# Side-chain swaps in a minibinder against a bacterial thioesterase domain

The surface covered by this binder had two parts: the exposed edge of a β-strand and, beside it, a helix bearing several nonpolar side chains. Both belonged to a bacterial thioesterase domain-containing protein. The 81-residue minibinder paired its first strand with that edge and laid its first helix against the target's helix. Every structure and every effect on binding described here came from computation, not experiment.

Target sequence: MAVRDYELDRFGVIKNTVYQNYLEHVRHMFLESLGVKFTDLSAQGFSPVITRAELDYCGSLKNGDEFVVNLKLASLTKVKFIFLQKIRSLPREILIINARITGTILNSSRRPFLPAAFKYLRTVLSS

Starting binder: MIFELEIMNLRIQLREDKRSGKVIVDILPGKGADFEKAKQPIFNEIELFIRNIGKSALVDRDLSEFKPAGNGWYRYEIPLN

Modelled complex:
Amino acid sequence: MAVRDYELDRFGVIKNTVYQNYLEHVRHMFLESLGVKFTDLSAQGFSPVITRAELDYCGSLKNGDEFVVNLKLASLTKVKFIFLQKIRSLPREILIINARITGTILNSSRRPFLPAAFKYLRTVLSS
Amino acid sequence: MIFELEIMNLRIQLREDKRSGKVIVDILPGKGADFEKAKQPIFNEIELFIRNIGKSALVDRDLSEFKPAGNGWYRYEIPLN
Repeated sequence: MAVRDYELDRFGVIKNTVYQNYLEHVRHMFLESLGVKFTDLSAQGFSPVITRAELDYCGSLKNGDEFVVNLKLASLTKVKFIFLQKIRSLPREILIINARITGTILNSSRRPFLPAAFKYLRTVLSS
Repeated sequence: MIFELEIMNLRIQLREDKRSGKVIVDILPGKGADFEKAKQPIFNEIELFIRNIGKSALVDRDLSEFKPAGNGWYRYEIPLN
């Protein structure tokens, strides 16, 4: 995916909110590929929430730049998940974004609870 | 954009090569990686990636489609319809 015009600020660089959209898209694709669909969870009364997003804006992308969006599931407990994500420009692989994303899923009683659909995620972590 | 996942000690990269009309999937196994354990997530991710770029393809869900590509990487090139 390359940078588009409407994703730029007045200085010709990617807006900060656009980087967060790239990161979120990759998280959703990862979870869906493992059988975790947020629409299904919502229909069952579960509310996924990001509780903390720590982003370091280390560089910027300009119109037409090529880039990599990385994702690693760093932690999965009974009540929370942590993703580590990076964005690097190509071909030089310059670090643009470094991110640590913490979240949970609230059940219908608004208590943190990771549904059974998340059990497969434990098998993809290295112990 | 290259979509990269680190899962089950595998580093998996997916991209569309518009010049050739293919999706390129590259995998670099790390220490202790087990391709058979990761088979389903790998192919699920490939199929989801193709759908998300608005294309279709016949994806052979066979790990033998990944061929050595140098420096420890393995590559599966998937022609798009």

Each design made one swap in the template, meaning the best binder up to that point. Side chains along a strand point in alternating directions, so binder positions 2, 4 and 6 lay beside the target's strand side chains, while 3, 5 and 7 faced its helices.

Design 1. I2M replaced an isoleucine that touched target V68 and L90 and formed backbone hydrogen bonds with F67 and V69. Predicted affinity was essentially unchanged, and the starting binder remained the template. Methionine kept all of these contacts, which suggested that a flexible nonpolar chain could cover the patch about as well as a branched one.

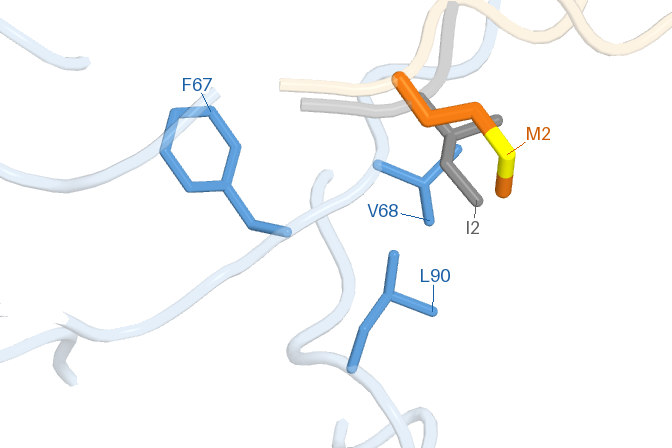
I2M, with the old side chain in gray, the new one in orange, and target F67, V68 and L90 in blue. Each close-up shows one of several predicted models, with close polar atoms joined by dashes; a bond that most other predictions lack is treated as absent in the text.

Design 2. E4I removed a glutamate with several roles. Its backbone paired with target V69 and L71, while its side chain lay against V68 and N70, hydrogen-bonded to N70 and formed a salt bridge with R88. The swap was predicted to destabilize the complex severely. No reliable bound arrangement emerged, so there were no new contacts to read, but isoleucine's lack of both charge and polar groups was a plausible cause.

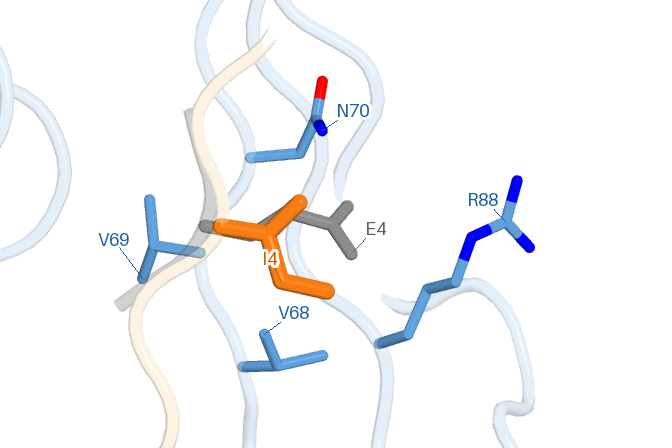
E4I beside target V68, V69, N70 and R88.

Design 3. E4P put proline in place of the same glutamate, the partner of target V69, N70, L71 and R88. Predicted affinity fell sharply, and the binder could not be placed with confidence. Proline lacks the carboxylate and also the backbone NH used in strand pairing, so it probably compromised both kinds of interaction.

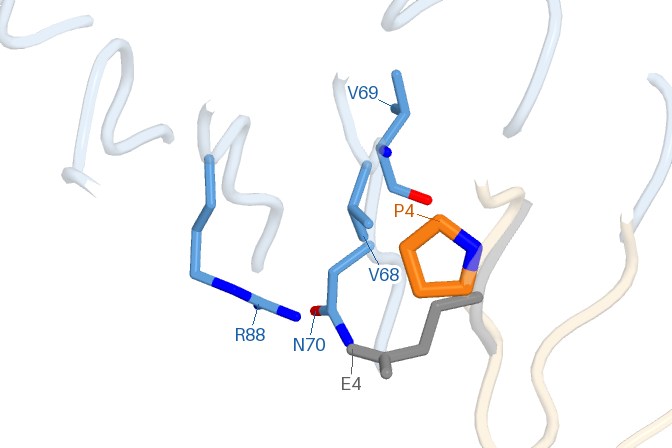
E4P laid onto the template's pose, near target V68, V69, N70 and R88.

Design 4. L5R changed a leucine that rested against target F30 and L71. This was expected to hurt badly. Arginine still reached F30, but the binder shifted, and its E6 lost hold of target N70, L71 and K72. A new salt bridge from binder R11 to target E93 did not compensate. The likely problem was a long, charged side chain in a nonpolar site.

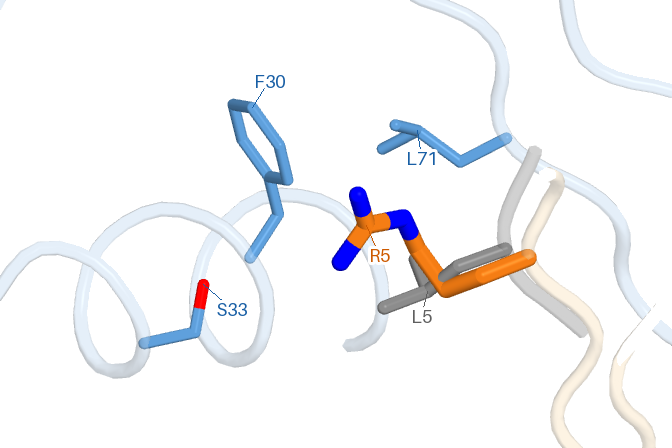
L5R with target F30, S33 and L71.

Design 5. E6V replaced a glutamate that hydrogen-bonded to target N70, lay along K72 and paired with the backbone of L71. The swap was predicted to weaken binding. Valine kept the L71 and K72 contacts and added a backbone hydrogen bond to target S126. It had no side-chain group to bond with N70, which may have accounted for the loss.

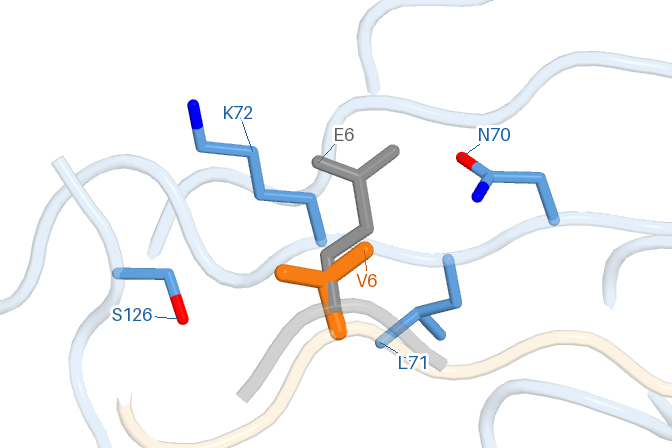
E6V among target N70, L71, K72 and S126.

Design 6. E4Q exchanged the glutamate that engaged target N70 and R88 for its neutral amide counterpart. It was predicted to diminish binding greatly. Glutamine preserved the backbone pairing and the N70 hydrogen bond, but the R88 salt bridge disappeared, along with some packing. Because the two side chains are nearly the same shape, this was the clearest sign that negative charge mattered at position 4.

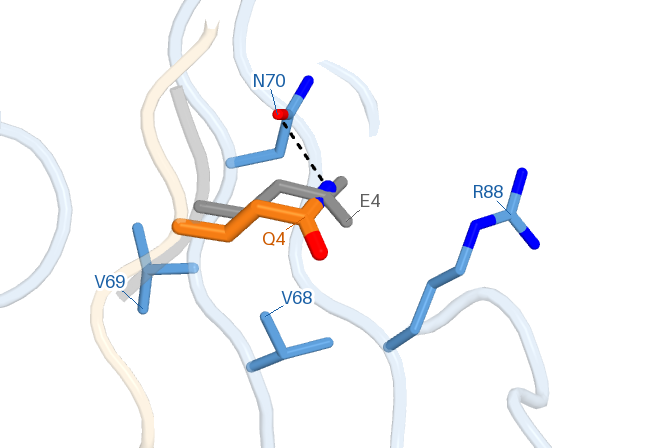
E4Q next to target V68, V69, N70 and R88.

Design 7. I2L substituted an isomer for the isoleucine touching target V68 and L90. Predicted affinity fell. Leucine had the same partners, so the local contacts did not explain the result. Farther away, binder I7 parted from target L34 and binder P41 from target Y120, perhaps reflecting a small change in how the binder sat.

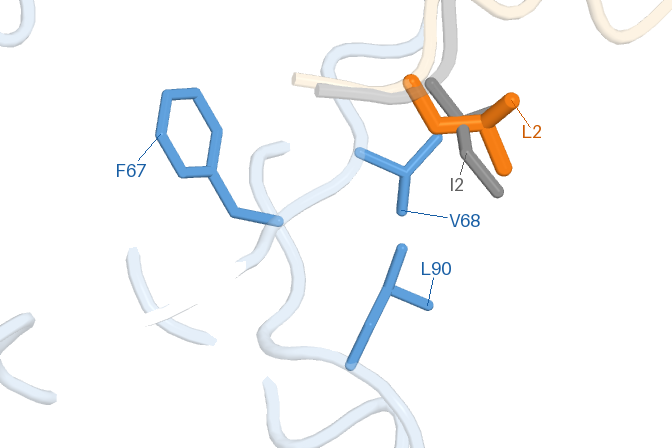
I2L with target F67, V68 and L90.

Design 8. E6K reversed the charge of the glutamate that contacted target N70, L71 and K72. The swap was predicted to destabilize the complex markedly. Lysine lost all of those contacts, even the backbone pairing, and made only a backbone hydrogen bond to target S126. Repulsion from the positive K72 may have pushed this end of the strand away.

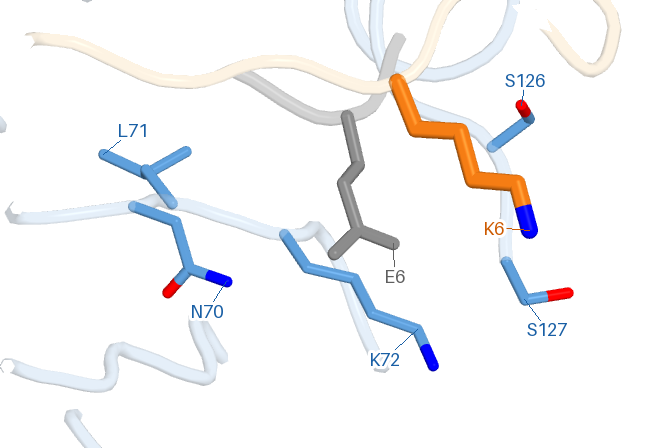
E6K near target N70, L71, K72, S126 and S127.

Design 9. I7E placed an acid where isoleucine had touched target L34 and V124. Predicted affinity dropped steeply, and the model gave no trustworthy placement for the binder. A carboxylate pays heavily for leaving water, and these nonpolar neighbors probably offered little in return.

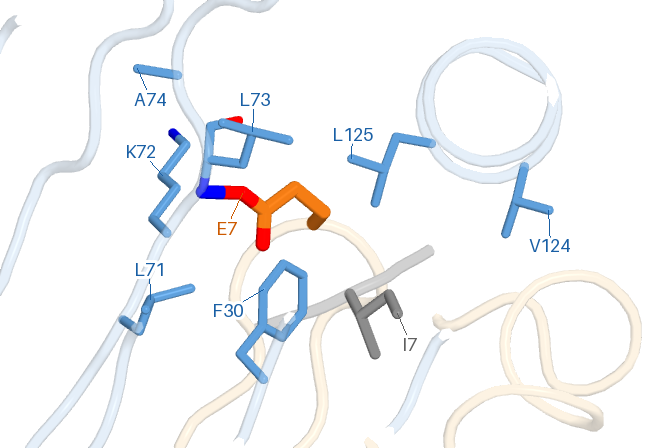
I7E with surrounding target residues, including F30, L71, V124 and L125.

Design 10. E6W brought a large aromatic group to the position where glutamate had bonded to target N70 and lain along K72. It was expected to hurt. Tryptophan retained the K72 contact and the backbone pairing with target L71, but not the N70 bond. Extra surface apparently could not substitute for that polar interaction.

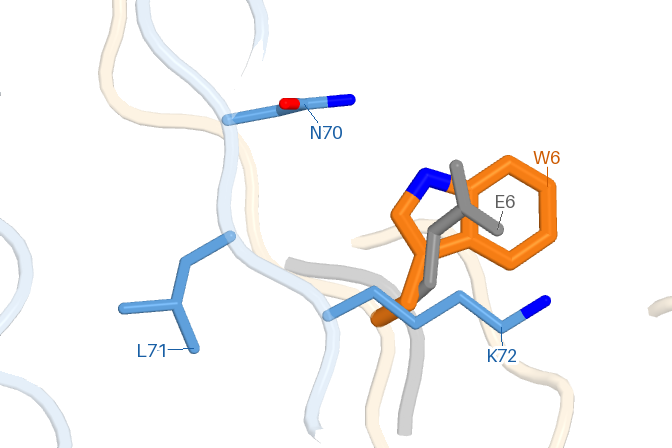
E6W beside target N70, L71 and K72.

Design 11. E6H swapped that glutamate, with its links to target N70, L71 and K72, for a smaller, polar ring. Binding was predicted to weaken. Histidine held on to L71 and K72 but made no hydrogen bond to N70. Polarity alone seemed insufficient, and glutamate's reach or charge was probably needed too.

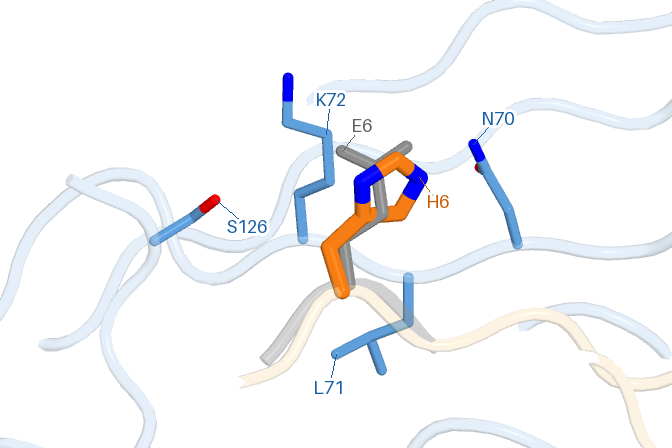
E6H with target N70, L71, K72 and S126.

Design 12. F3K replaced the phenylalanine seated against V26 and M29 of the target helix. A large loss of affinity was predicted, with no dependable bound structure to inspect. The swap presumably removed a broad nonpolar contact while bringing a charge to a poorly hydrated spot.

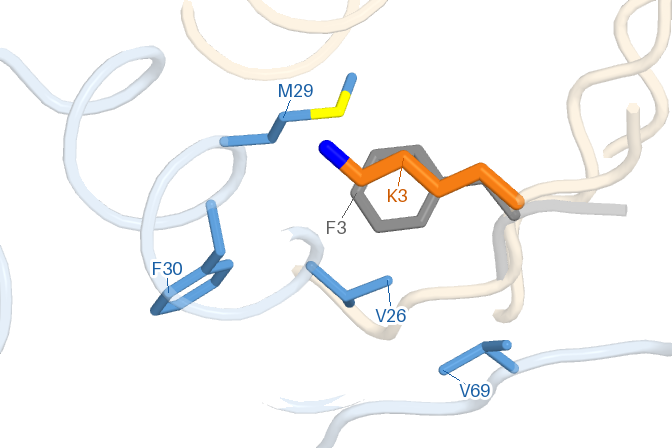
F3K laid onto the template's pose, with target V26, M29, F30 and V69.

Design 13. E4F put an aromatic ring in place of the glutamate bonded to target N70 and R88. This was predicted to diminish binding severely, and the binder's position became uncertain. The result fitted the other swaps at position 4: whatever their size or shape, all had removed the charge that complemented R88.

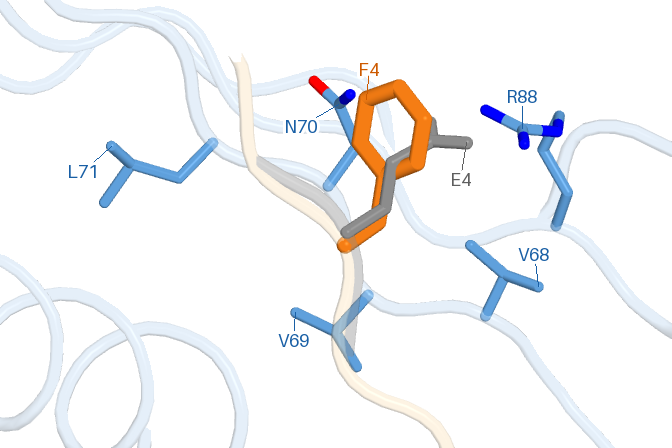
E4F laid onto the template's pose, by target V68, V69, N70, L71 and R88.

Design 14. E45L, in the binder's first helix, replaced a glutamate that touched target S33 and hydrogen-bonded to it. The swap was predicted to strengthen binding, and this design became the template. Leucine gave up the hydrogen bond but stayed against S33 and also reached target M29. Covering that methionine was probably worth more than a polar bond for which water could compete.

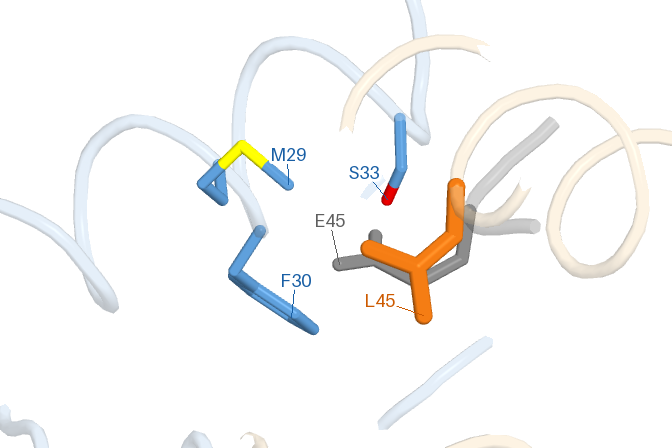
E45L facing target M29, F30 and S33.

Design 15. N44L, made with E45L in place, changed the neighboring asparagine, which touched target S33 and hydrogen-bonded to its backbone. It was expected neither to help nor to hurt, and was not carried forward. Leucine kept the S33 contact without the bond and, unlike binder L45, found no additional partner. Nonpolar contact may simply have offset the lost bond.

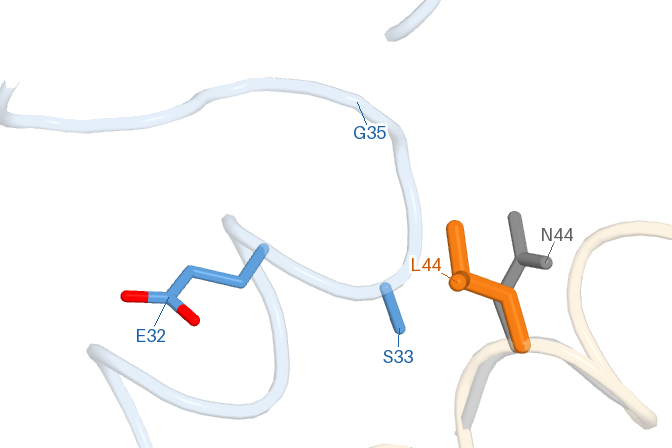
N44L near target E32, S33 and G35.

Design 16. L5S shortened the side chain that lay against target F30 and L71. Predicted affinity fell relative to the template. Serine only grazed those residues, and binder E6 lost its hydrogen bond to target N70, although binder M8 gained a contact with target T123. The small polar group likely left the nonpolar site underfilled.

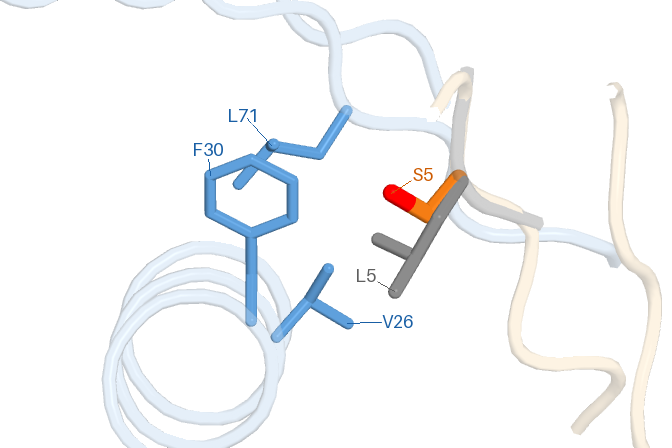
L5S with target V26, F30 and L71.

Design 17. N9E altered a binder loop residue that had no persistent contact with the target. Predicted binding stayed about level, so the template was kept. Glutamate touched target S126 and hydrogen-bonded to the backbone of S127. These were the last residues of the target chain, and such ends are often mobile, which may be why the contacts added little.

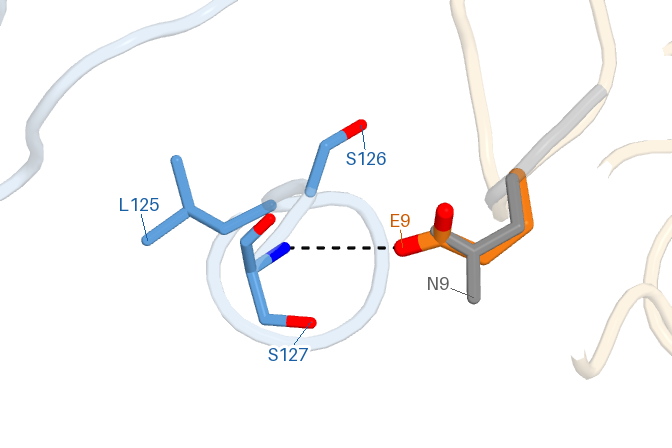
N9E beside target L125, S126 and S127.

Design 18. N52F replaced an asparagine in the binder's helix that, in the current template, touched target H25 and M29. The swap was predicted to stabilize the complex and joined E45L in the template. Phenylalanine lay against target M1 and H25. The strand's contacts also rearranged: among other changes, binder F3 reached target V69, and binder L5 traded target L71 for V26. The ring probably covered this end of the site more fully, though the rearrangement may have contributed.

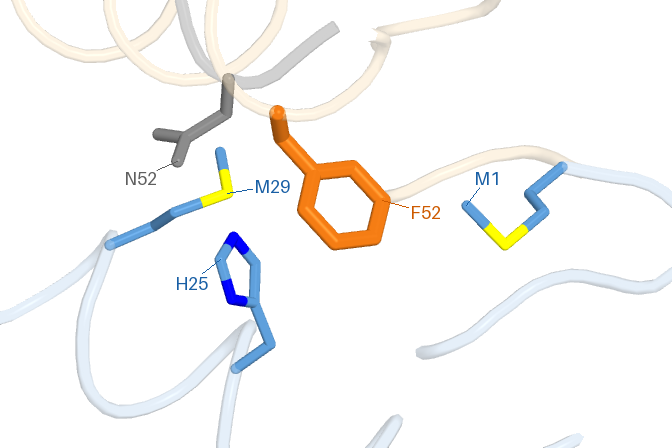
N52F with target M1, H25 and M29.

Design 19. L5I moved the branch point of the leucine that now touched target V26 and F30. Predicted affinity held roughly steady, and the template kept its leucine. Isoleucine met the same residues. Taken with the arginine and serine swaps, this suggested that nonpolar bulk mattered more here than exact shape.

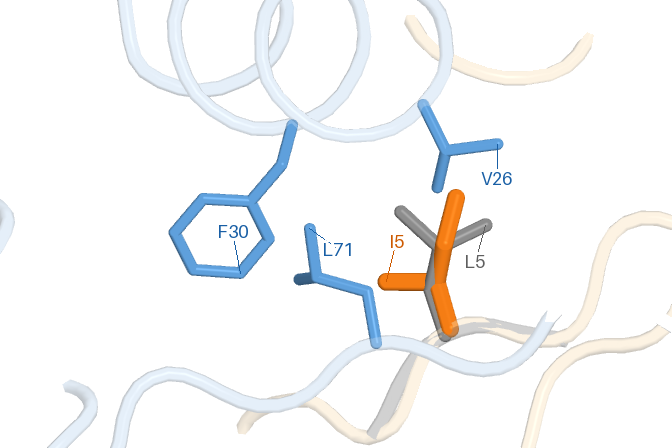
L5I among target V26, F30 and L71.

The best design overall was design 18, carrying E45L+N52F, and it was predicted to bind far more strongly than the starting binder.

Final binder: MIFELEIMNLRIQLREDKRSGKVIVDILPGKGADFEKAKQPIFNLIELFIRFIGKSALVDRDLSEFKPAGNGWYRYEIPLN

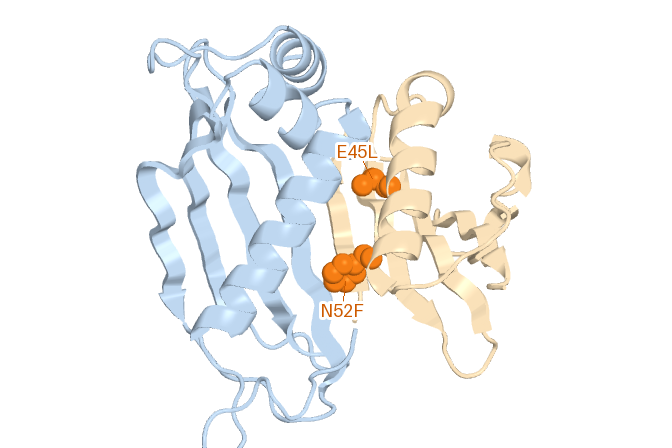
The whole final complex, with the target in pale blue, the binder in pale orange, and the side chains of binder L45 and F52 as orange spheres.

Against this target, the predictions favored a binder strand paired with the backbone of target F67, V69 and L71, with different chemistry on each face. On one face, glutamate was preferred at binder position 4, opposite target N70 and R88, and at position 6, beside target N70 and K72. Every replacement at either position was expected to hurt, especially losing the charge at 4 or reversing it at 6. Binder position 2 accepted isoleucine or methionine more readily than leucine.

On the other face, the predictions favored sizable nonpolar side chains: phenylalanine at binder position 3, leucine or isoleucine at 5, and isoleucine at 7, together covering target V26, M29, F30 and L34. The swaps to avoid were those that put a charge at any of these positions or a small polar residue at 5.

In the binder's helix, the predictions favored leucine at 45, over target M29 and S33, and phenylalanine at 52, against target M1 and H25. Both reached target residues that their polar predecessors had missed. A leucine at 44 that found no new partner, and added contacts with the target's C-terminal tail, brought no predicted gain.